# Editing a minibinder against ribosomal protein uL30

The target was the archaeal large ribosomal subunit protein uL30.

Target sequence: MNQNQTIEGATRPKLFLAVRIRGTVGDNPRMELALKSLGMESKFNARLVPGNPDMLGMLRKAKDQVTWGELEPETLEMILSKRAEKSGPGPHRLDEEFARLHFKIQDLGDLAKQIIGGEVDLQRLWRAGVKSTIRLHPPKGGFKKSTKRPYNSSGELGYRGREINRLAKRMI

Starting binder sequence: SEAERLDKEIREIKFFLRFARSDLREARRAGANGGGVSPAQIRLIENFIRMLERELAEFRRRRAQ

Predicted starting complex, target first:
């Protein structure tokens, strides 16, 4: 599958997954509130992020707490089915009925493809009741490198490109 | 210099304000009619904006001195 697919007929940016991998840090209350505003109040909270300049700029400012990269449809399907939560009473997990009811889409795999492809934007997902905060499990096997250094400097922080998908699969 | 430090802080706070105000609009739309963004989350963004506005005013006062 082409990982850098351009959405034909639309000028949508790529979809990113951002994952908070460091907890409360130092005397930086501005950044803590920014992360809370993005729905990443706690370690291992994650957020679907559109790749527009402002959002990517915010992620770069959060590089000492967050890792991120371009999300693939298979990974998004796993997130939607196993980690995403609905607001309100009742069952929290998304299922095929949710996809059919809110989007007239057969299953979560097709929903994931349409979110990546831009046919379903993030606003529609959230308006349907899906929480913007995704609570992930700590990675199986732990982190391979330091959570206090950048990914490109023998660490885990910051932009990691499509390697975000490998990390995310260990946190589902 | 102190002036350069203050100018850098002012630019950073302005970036956070632009982002937070846009985020608030998005959150209000997403939370309408029981959507996935809670009233508590919306209040959190509003509080963040108020904090940023106070910080900006303080840094501008110091810069003007």
């Amino acid at each position: 599958m082409n990982q850098n697919q351009t959405i034909e007929g639309a000028t949508r940016p790529k979809l990113f997954l951002a994952v908070r991998i460091r907890g409360t840090v130092g005397d930086n209350p501005r950044m803590e509130l920014a992360l809370k505003s993005l729905g990443m109040e706690s370690k291992f909270n994650a957020r679907l992020v559109p790749g527009n300049p402002d959002m990517l700029g915010m992620l770069r400012k959060a590089k000492d707490q967050v890792t991120w990269g371009e999300l693939e449809p298979e990974t998004l399907e796993m997130i939607l089915s196993k980690r995403a939560e609905k607001s309100g009473p009742g069952p929290h997990r998304l299922d095929e009925e949710f996809a059919r009811l809110h989007f007239k889409i057969q299953d979560l795999g097709d929903l994931a493809k349409q979110i990546i492809g831009g046919e379903v934007d993030l606003q529609r997902l959230w308006r349907a009741g899906v929480k913007s905060t995704i609570r992930l499990h700590p990675p199986k096997g732990g982190f391979k490198k330091s959570t206090k250094r950048p990914y490109n400097s023998s660490g885990e922080l910051g932009y990691r490109g499509r390697e975000i998908n490998r990390l995310a699969k260990r946190m589902i | 210099s102190e002036a350069e430090r203050l100018d850098k802080e002012i630019r950073e706070i302005k970036f956070f304000l632009r982002f937070a105000r846009s985020d608030l609009r998005e959150a209000r739309r997403a939370g309408a009619n029981g959507g996935g963004v809670s009233p508590a989350q919306i209040r959190l963004i509003e509080n963040f904006i108020r904090m940023l506005e106070r910080e900006l005013a303080e840094f501008r006062r110091r810069r003007a001195q």

Nothing was measured in the laboratory: every structure and outcome described here was computed.

Mutant 1. With E9D+Q41L, predicted binding to the target got much worse than for the starting design, which served as the template. Binder E9 had formed a salt bridge with target R30, and binder Q41 had hydrogen-bonded to the backbone of target K36 and S37. Aspartate has a shorter reach than glutamate, and a leucine side chain cannot form hydrogen bonds. The mutant had no reliable placement on the target, and both edits were dropped.

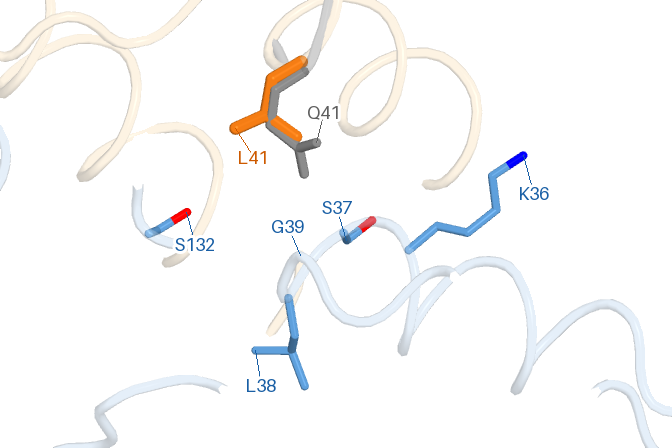
Q41L overlaid on the template's pose near target K36, S37 and S132, with the old side chain gray, the new one orange and target residues blue. In every panel, a dashed line is a polar contact in that particular model; the text counts only contacts that most of the models share.

Mutant 2. Benchmarked against the template, F19G+A30Q ranked far lower for predicted binding. Binder F19, in the first helix, had rested on a hydrophobic patch of target L38, M55 and M58, while binder A30 lay against target W126. Glycine removes the ring and tends to destabilize helices, and glutamine adds polar bulk. Either could explain why no convincing complex emerged.

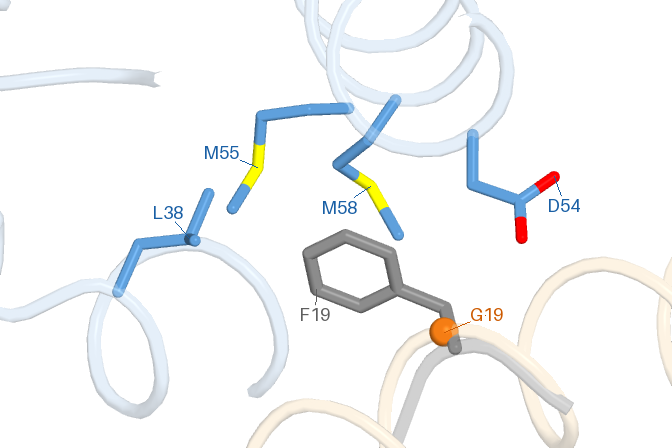
F19G overlaid on the template's pose, beside target L38, D54, M55 and M58.

Mutant 3. Introduced into the template, F48Y produced a loss in predicted binding. Binder F48, in the second helix, had packed against target R30, L33 and A34. Tyrosine kept L33 and A34 but traded the packing on R30 for a hydrogen bond to its backbone. That bond may not have repaid the cost of taking a hydroxyl out of water, so phenylalanine stayed.

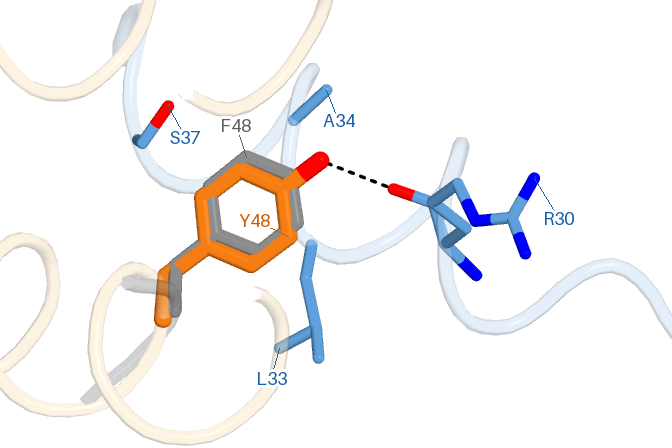
F48Y beside target R30, L33, A34 and S37.

Mutant 4. The affinity of F19N+F48Y was estimated to be far lower than the template's, and its position on the target was uncertain. F48Y alone had done less harm, which pointed to F19N as an added burden. A small, polar asparagine was probably a poor replacement for the ring that had covered target L38, M55 and M58.

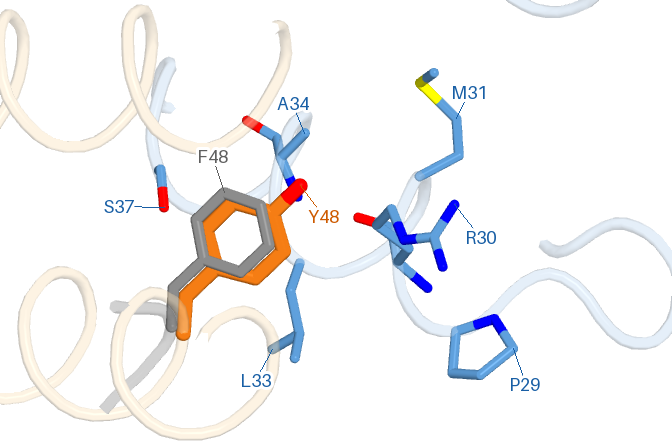
F48Y overlaid on the template's pose, near target R30, L33, A34 and S37.

Mutant 5. The A30Q+L44I form of the binder was predicted to grip the target much less tightly. Binder Q30 still lay against target W126 and added a hydrogen bond to target Q123, on which binder E26 now also packed. Binder I44 touched target K36 and S37, just as leucine had. These contacts did not explain so large a loss, and the template was kept.

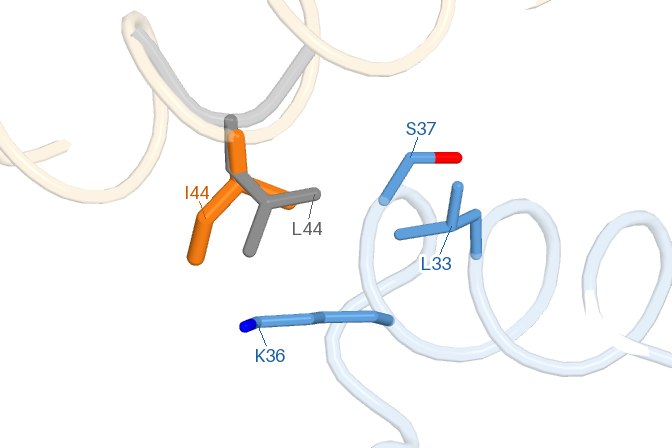
L44I beside target L33, K36 and S37.

Mutant 6. When it came to R29D+G34D, modelled binding got worse. Binder R29 had packed on target Q123, with its positive charge close to that of target R127. Aspartate replaced the repulsion with a salt bridge and hydrogen-bonded to Q123. In the binder's loop, D34 made a backbone hydrogen bond to target S87, which glycine had only grazed. The contacts looked better, so the cost may have lain elsewhere, perhaps in loop flexibility.

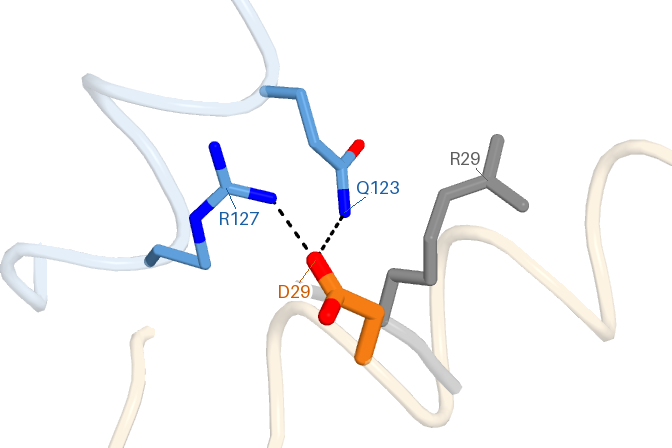
R29D beside target Q123 and R127.

Mutant 7. Set against the template, E9K+E26A ranked about equally for predicted binding. Binder K9 lost the salt bridge to target R30 and found no lasting partner. Binder A26 preserved the backbone hydrogen bond to target Q123, which did not need the glutamate side chain. Neither acid appeared essential here, but the edits offered no gain and were not kept.

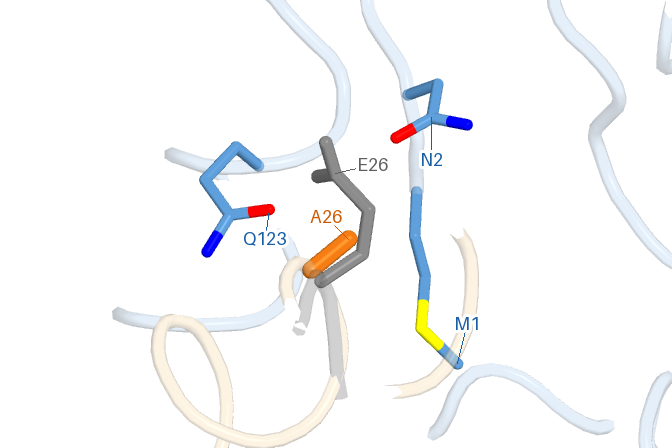
E26A with target M1, N2 and Q123.

Mutant 8. Placed in the template, F15Y+M51F produced a loss in computed binding. Binder F15 had packed on target G57, M58 and K61, and binder M51 on target R30 and L33. The mutant adopted a different pose, with Y15 hydrogen-bonded to target H137 and F51 just brushing target K43 and T147. The added hydroxyl or the stiffer, bulkier ring may have fitted the original site badly.

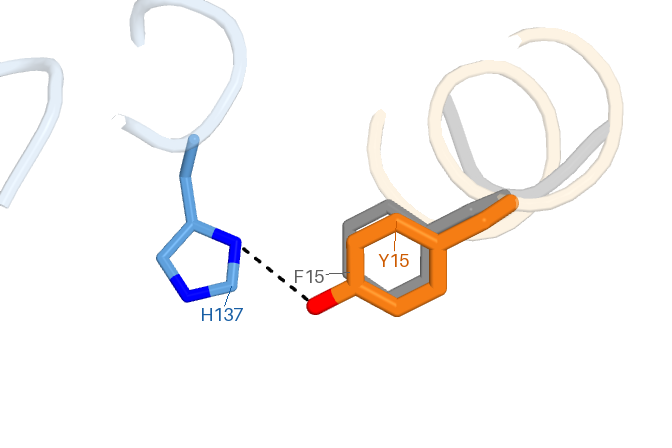
F15Y near target H137, with the old binder overlaid on the new pose.

Mutant 9. The affinity of E55Q was estimated to be higher than the template's. Binder E55, in the second helix, had formed a salt bridge with target R30, and glutamine held the same partner through a neutral hydrogen bond. Binder E9 and E12 already paired with that arginine, so removing another acid may have eased the crowding of negative charge. This mutant became the template.

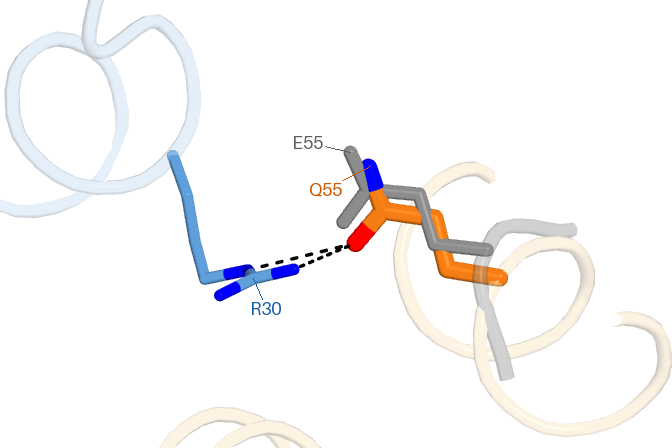
E55Q beside target R30.

Mutant 10. The F16I+G34Q form was predicted to hold the target far less tightly, and it had no dependable pose. Binder F16 had reached across target R30, M31, A34, M58 and K61, whereas binder G34 had only skimmed target S87. A shorter, branched isoleucine probably could not cover the same surface, although the loop edit may also have contributed.

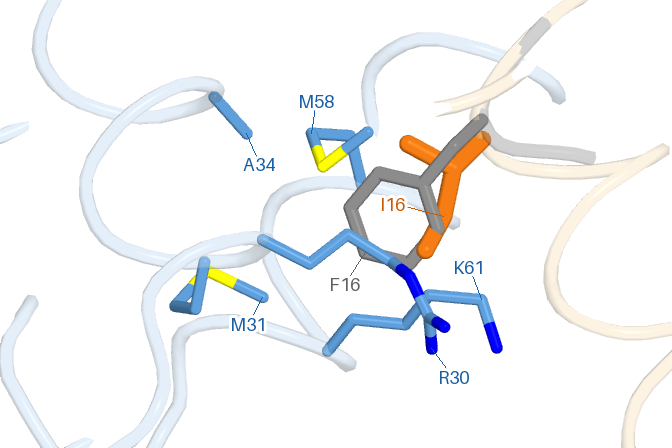
F16I overlaid on the template's pose, among target R30, M31, A34, M58 and K61.

Mutant 11. As for Q41D+F48M, predicted binding got worse, and the binder shifted to another pose. Binder M48 lay on target F44, P138, P139 and F143, away from R30, L33 and A34. Binder D41 only grazed target G141, having lost glutamine's hydrogen bonds to the backbone of target K36 and S37. Changing both residues plausibly unseated the second helix.

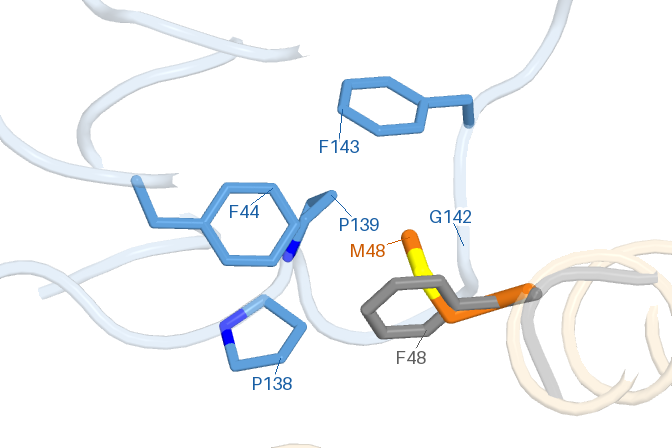
F48M near target F44, P138, P139 and F143, with the old binder overlaid on the new pose.

Mutant 12. Compared with the template, F15Q+F19V ranked far lower for predicted binding and could not be placed with confidence. The two binder rings, a helical turn apart, had together covered target L38, M55, G57, M58 and K61. Glutamine is polar and valine is short, so much of that hydrophobic cover was presumably lost.

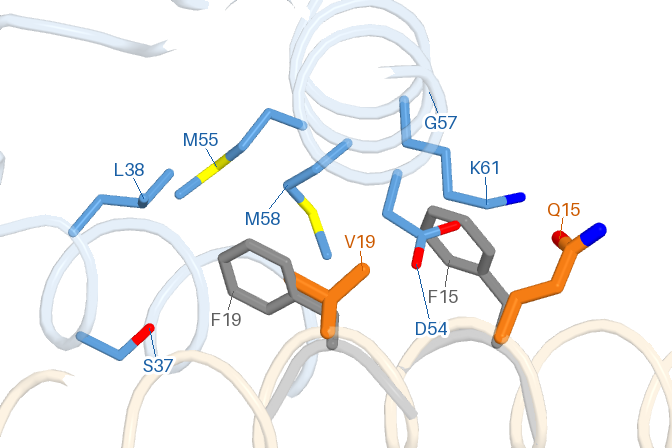
F15Q+F19V overlaid on the template's pose, near target L38, M55, G57, M58 and K61.

Mutant 13. Introduced into the template, F19L+R29Q produced a large loss in modelled binding. Binder L19 still touched target M55 and M58 but no longer reached L38. Binder Q29 made only glancing contact with target Q123 and R127, losing arginine's packing on the former and the backbone hydrogen bond to the latter. The result suggested that position 19 needed size as well as hydrophobicity, though R29Q could have shared the blame.

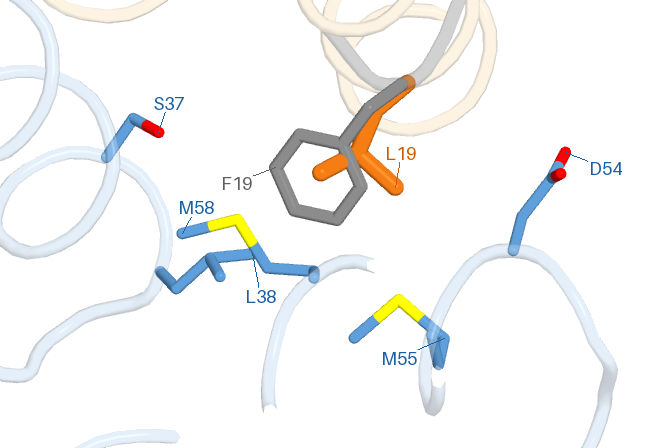
F19L beside target L38, M55 and M58.

Mutant 14. The affinity of D23L+N47K was estimated to exceed the template's. Binder D23 had scarcely touched target S37 and R47, whereas leucine packed on target S37 and L38, extending the hydrophobic face of the first helix. Binder E26 gained a salt bridge with target R47, and binder E26 and A30 settled against target W126, while binder L44 lost contact with S37. Binder position 47 had no stable partner before or after, making D23L the likelier cause, though it was not tested alone. Both edits entered the template.

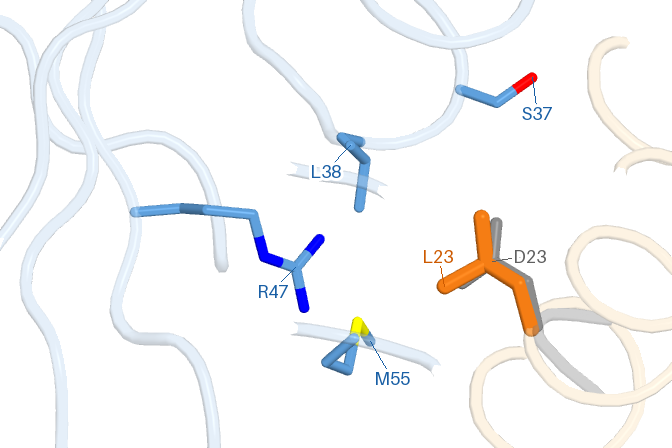
D23L beside target S37, L38, R47 and M55.

Mutant 15. The F15P+E26Q form was predicted to grip the target less tightly. Binder P15 kept contact with target K61 but lost G57 and M58, and proline also tends to disrupt a helix. Binder Q26 exchanged the salt bridge with target R47 for a hydrogen bond and retained target Q123 and W126. Binder G34 gained a backbone hydrogen bond to target S87. Proline seemed the more probable source of the loss, and neither edit was kept.

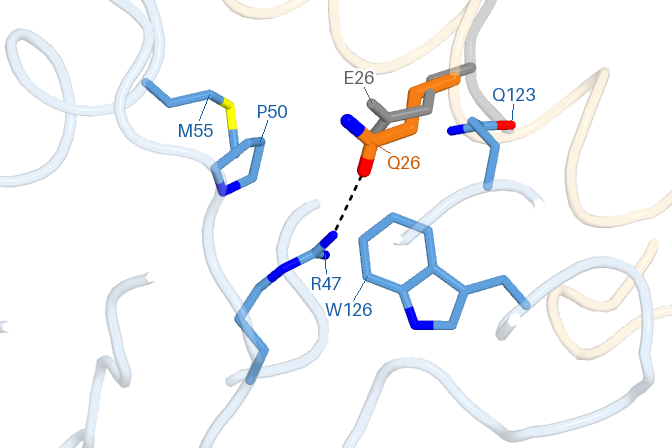
E26Q beside target R47, Q123 and W126.

Mutant 16. With R18K+Q41R, predicted binding got better. Binder K18 preserved arginine's salt bridge with target D54. At position 41, glutamine's hydrogen bonds to the backbone of target K36 and S37 gave way to a longer side chain that packed on target S37 and G39 and hydrogen-bonded to target S132 and T133. Binder G34 and G36 gained backbone hydrogen bonds to target S87 and S132, respectively, while binder M51 lost its packing on target R30. The reach of R41 offered a plausible explanation, but the edits were only tested together, and both joined the template.

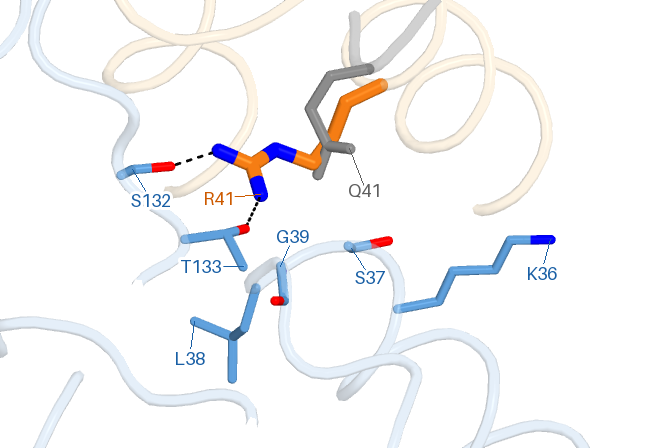
Q41R beside target S37, G39, S132 and T133.

Mutant 17. Benchmarked against the template, G36D ranked lower for predicted binding. Binder G36 had made backbone-to-backbone hydrogen bonds with target W126 and S132. Aspartate lost these and packed on target K131 instead. Binder G34 also lost its bond to target S87, and binder R41 its packing on target G39, although binder N33 gained contact with target R127 and binder M51 with target R30. Glycine's small size and backbone freedom probably let the loop lie close to the target, and it was retained.

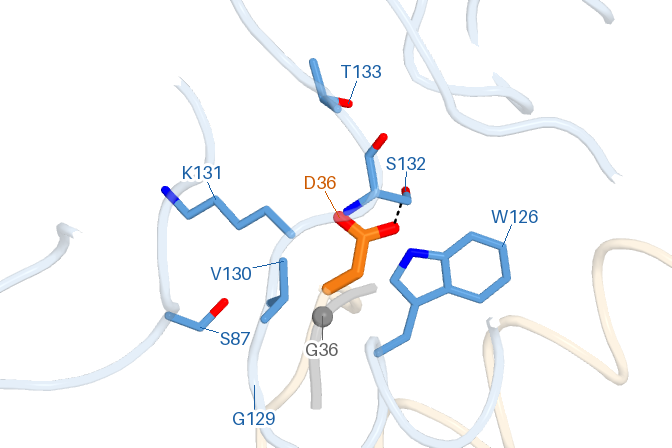
G36D near target S87, W126, K131 and S132.

Mutant 18. Added to the template, E26K produced essentially no net change in predicted binding. Binder K26 packed on target Q123 but gave up the backbone hydrogen bond to it, the salt bridge with target R47 and the packing on target W126. The contacts did not explain this tolerance, though it agreed with the earlier neutral result for E9K+E26A. The template was unchanged.

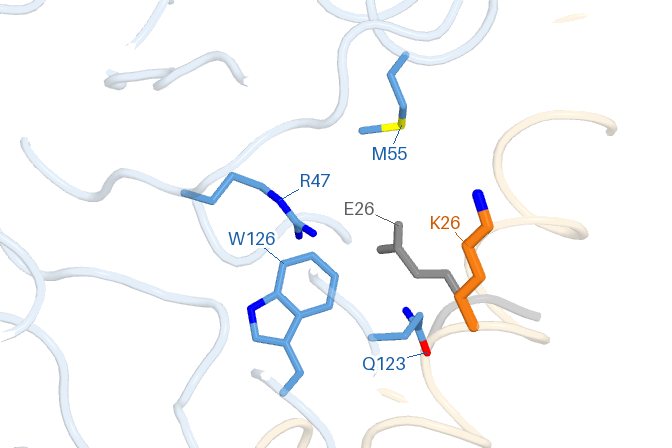
E26K with target R47, M55, Q123 and W126.

The best design overall was mutant 16, carrying R18K+D23L+Q41R+N47K+E55Q. It ranked far above the starting design for predicted binding, and its interface was modelled with confidence.

Final binder sequence: SEAERLDKEIREIKFFLKFARSLLREARRAGANGGGVSPARIRLIEKFIRMLERQLAEFRRRRAQ

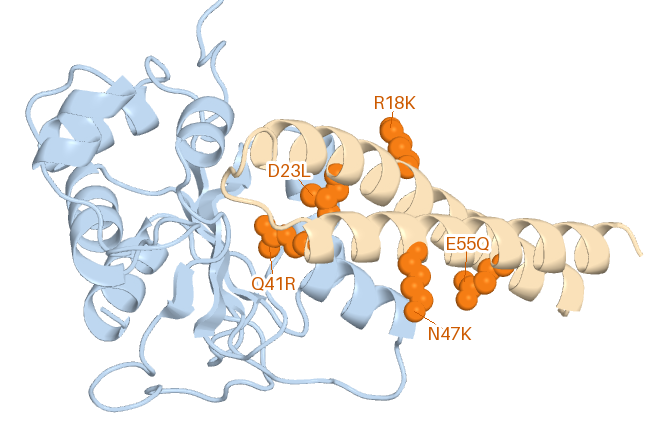
The whole final complex, with the target pale blue, the binder pale orange and the side chains that differ from the start shown as orange spheres.

The predictions favored a broad hydrophobic face. Binder F15, F16 and F19 covered the surface around target M31, A34, L38 and M58, binder L23 extended that cover to target S37, and binder F48 sat on target R30, L33 and A34. Every mutant that replaced one of these phenylalanines fared worse, although only F48Y was tested alone.

Around this core, the predictions favored a neutral glutamine at binder position 55 facing target R30, and glycine at position 36, where the loop's backbone met target W126 and S132. The best design also had a long arginine at position 41 reaching target S132 and T133, and a positive residue at position 18 beside target D54. The acids at binder positions 9 and 26 appeared more negotiable.

The predictions argued against shrinking the aromatic side chains or making them polar, putting proline in the first helix, and replacing the loop glycines at positions 34 and 36. They also cautioned against judging an edit by its new hydrogen bonds or salt bridges, since several mutants gained them and still ranked lower.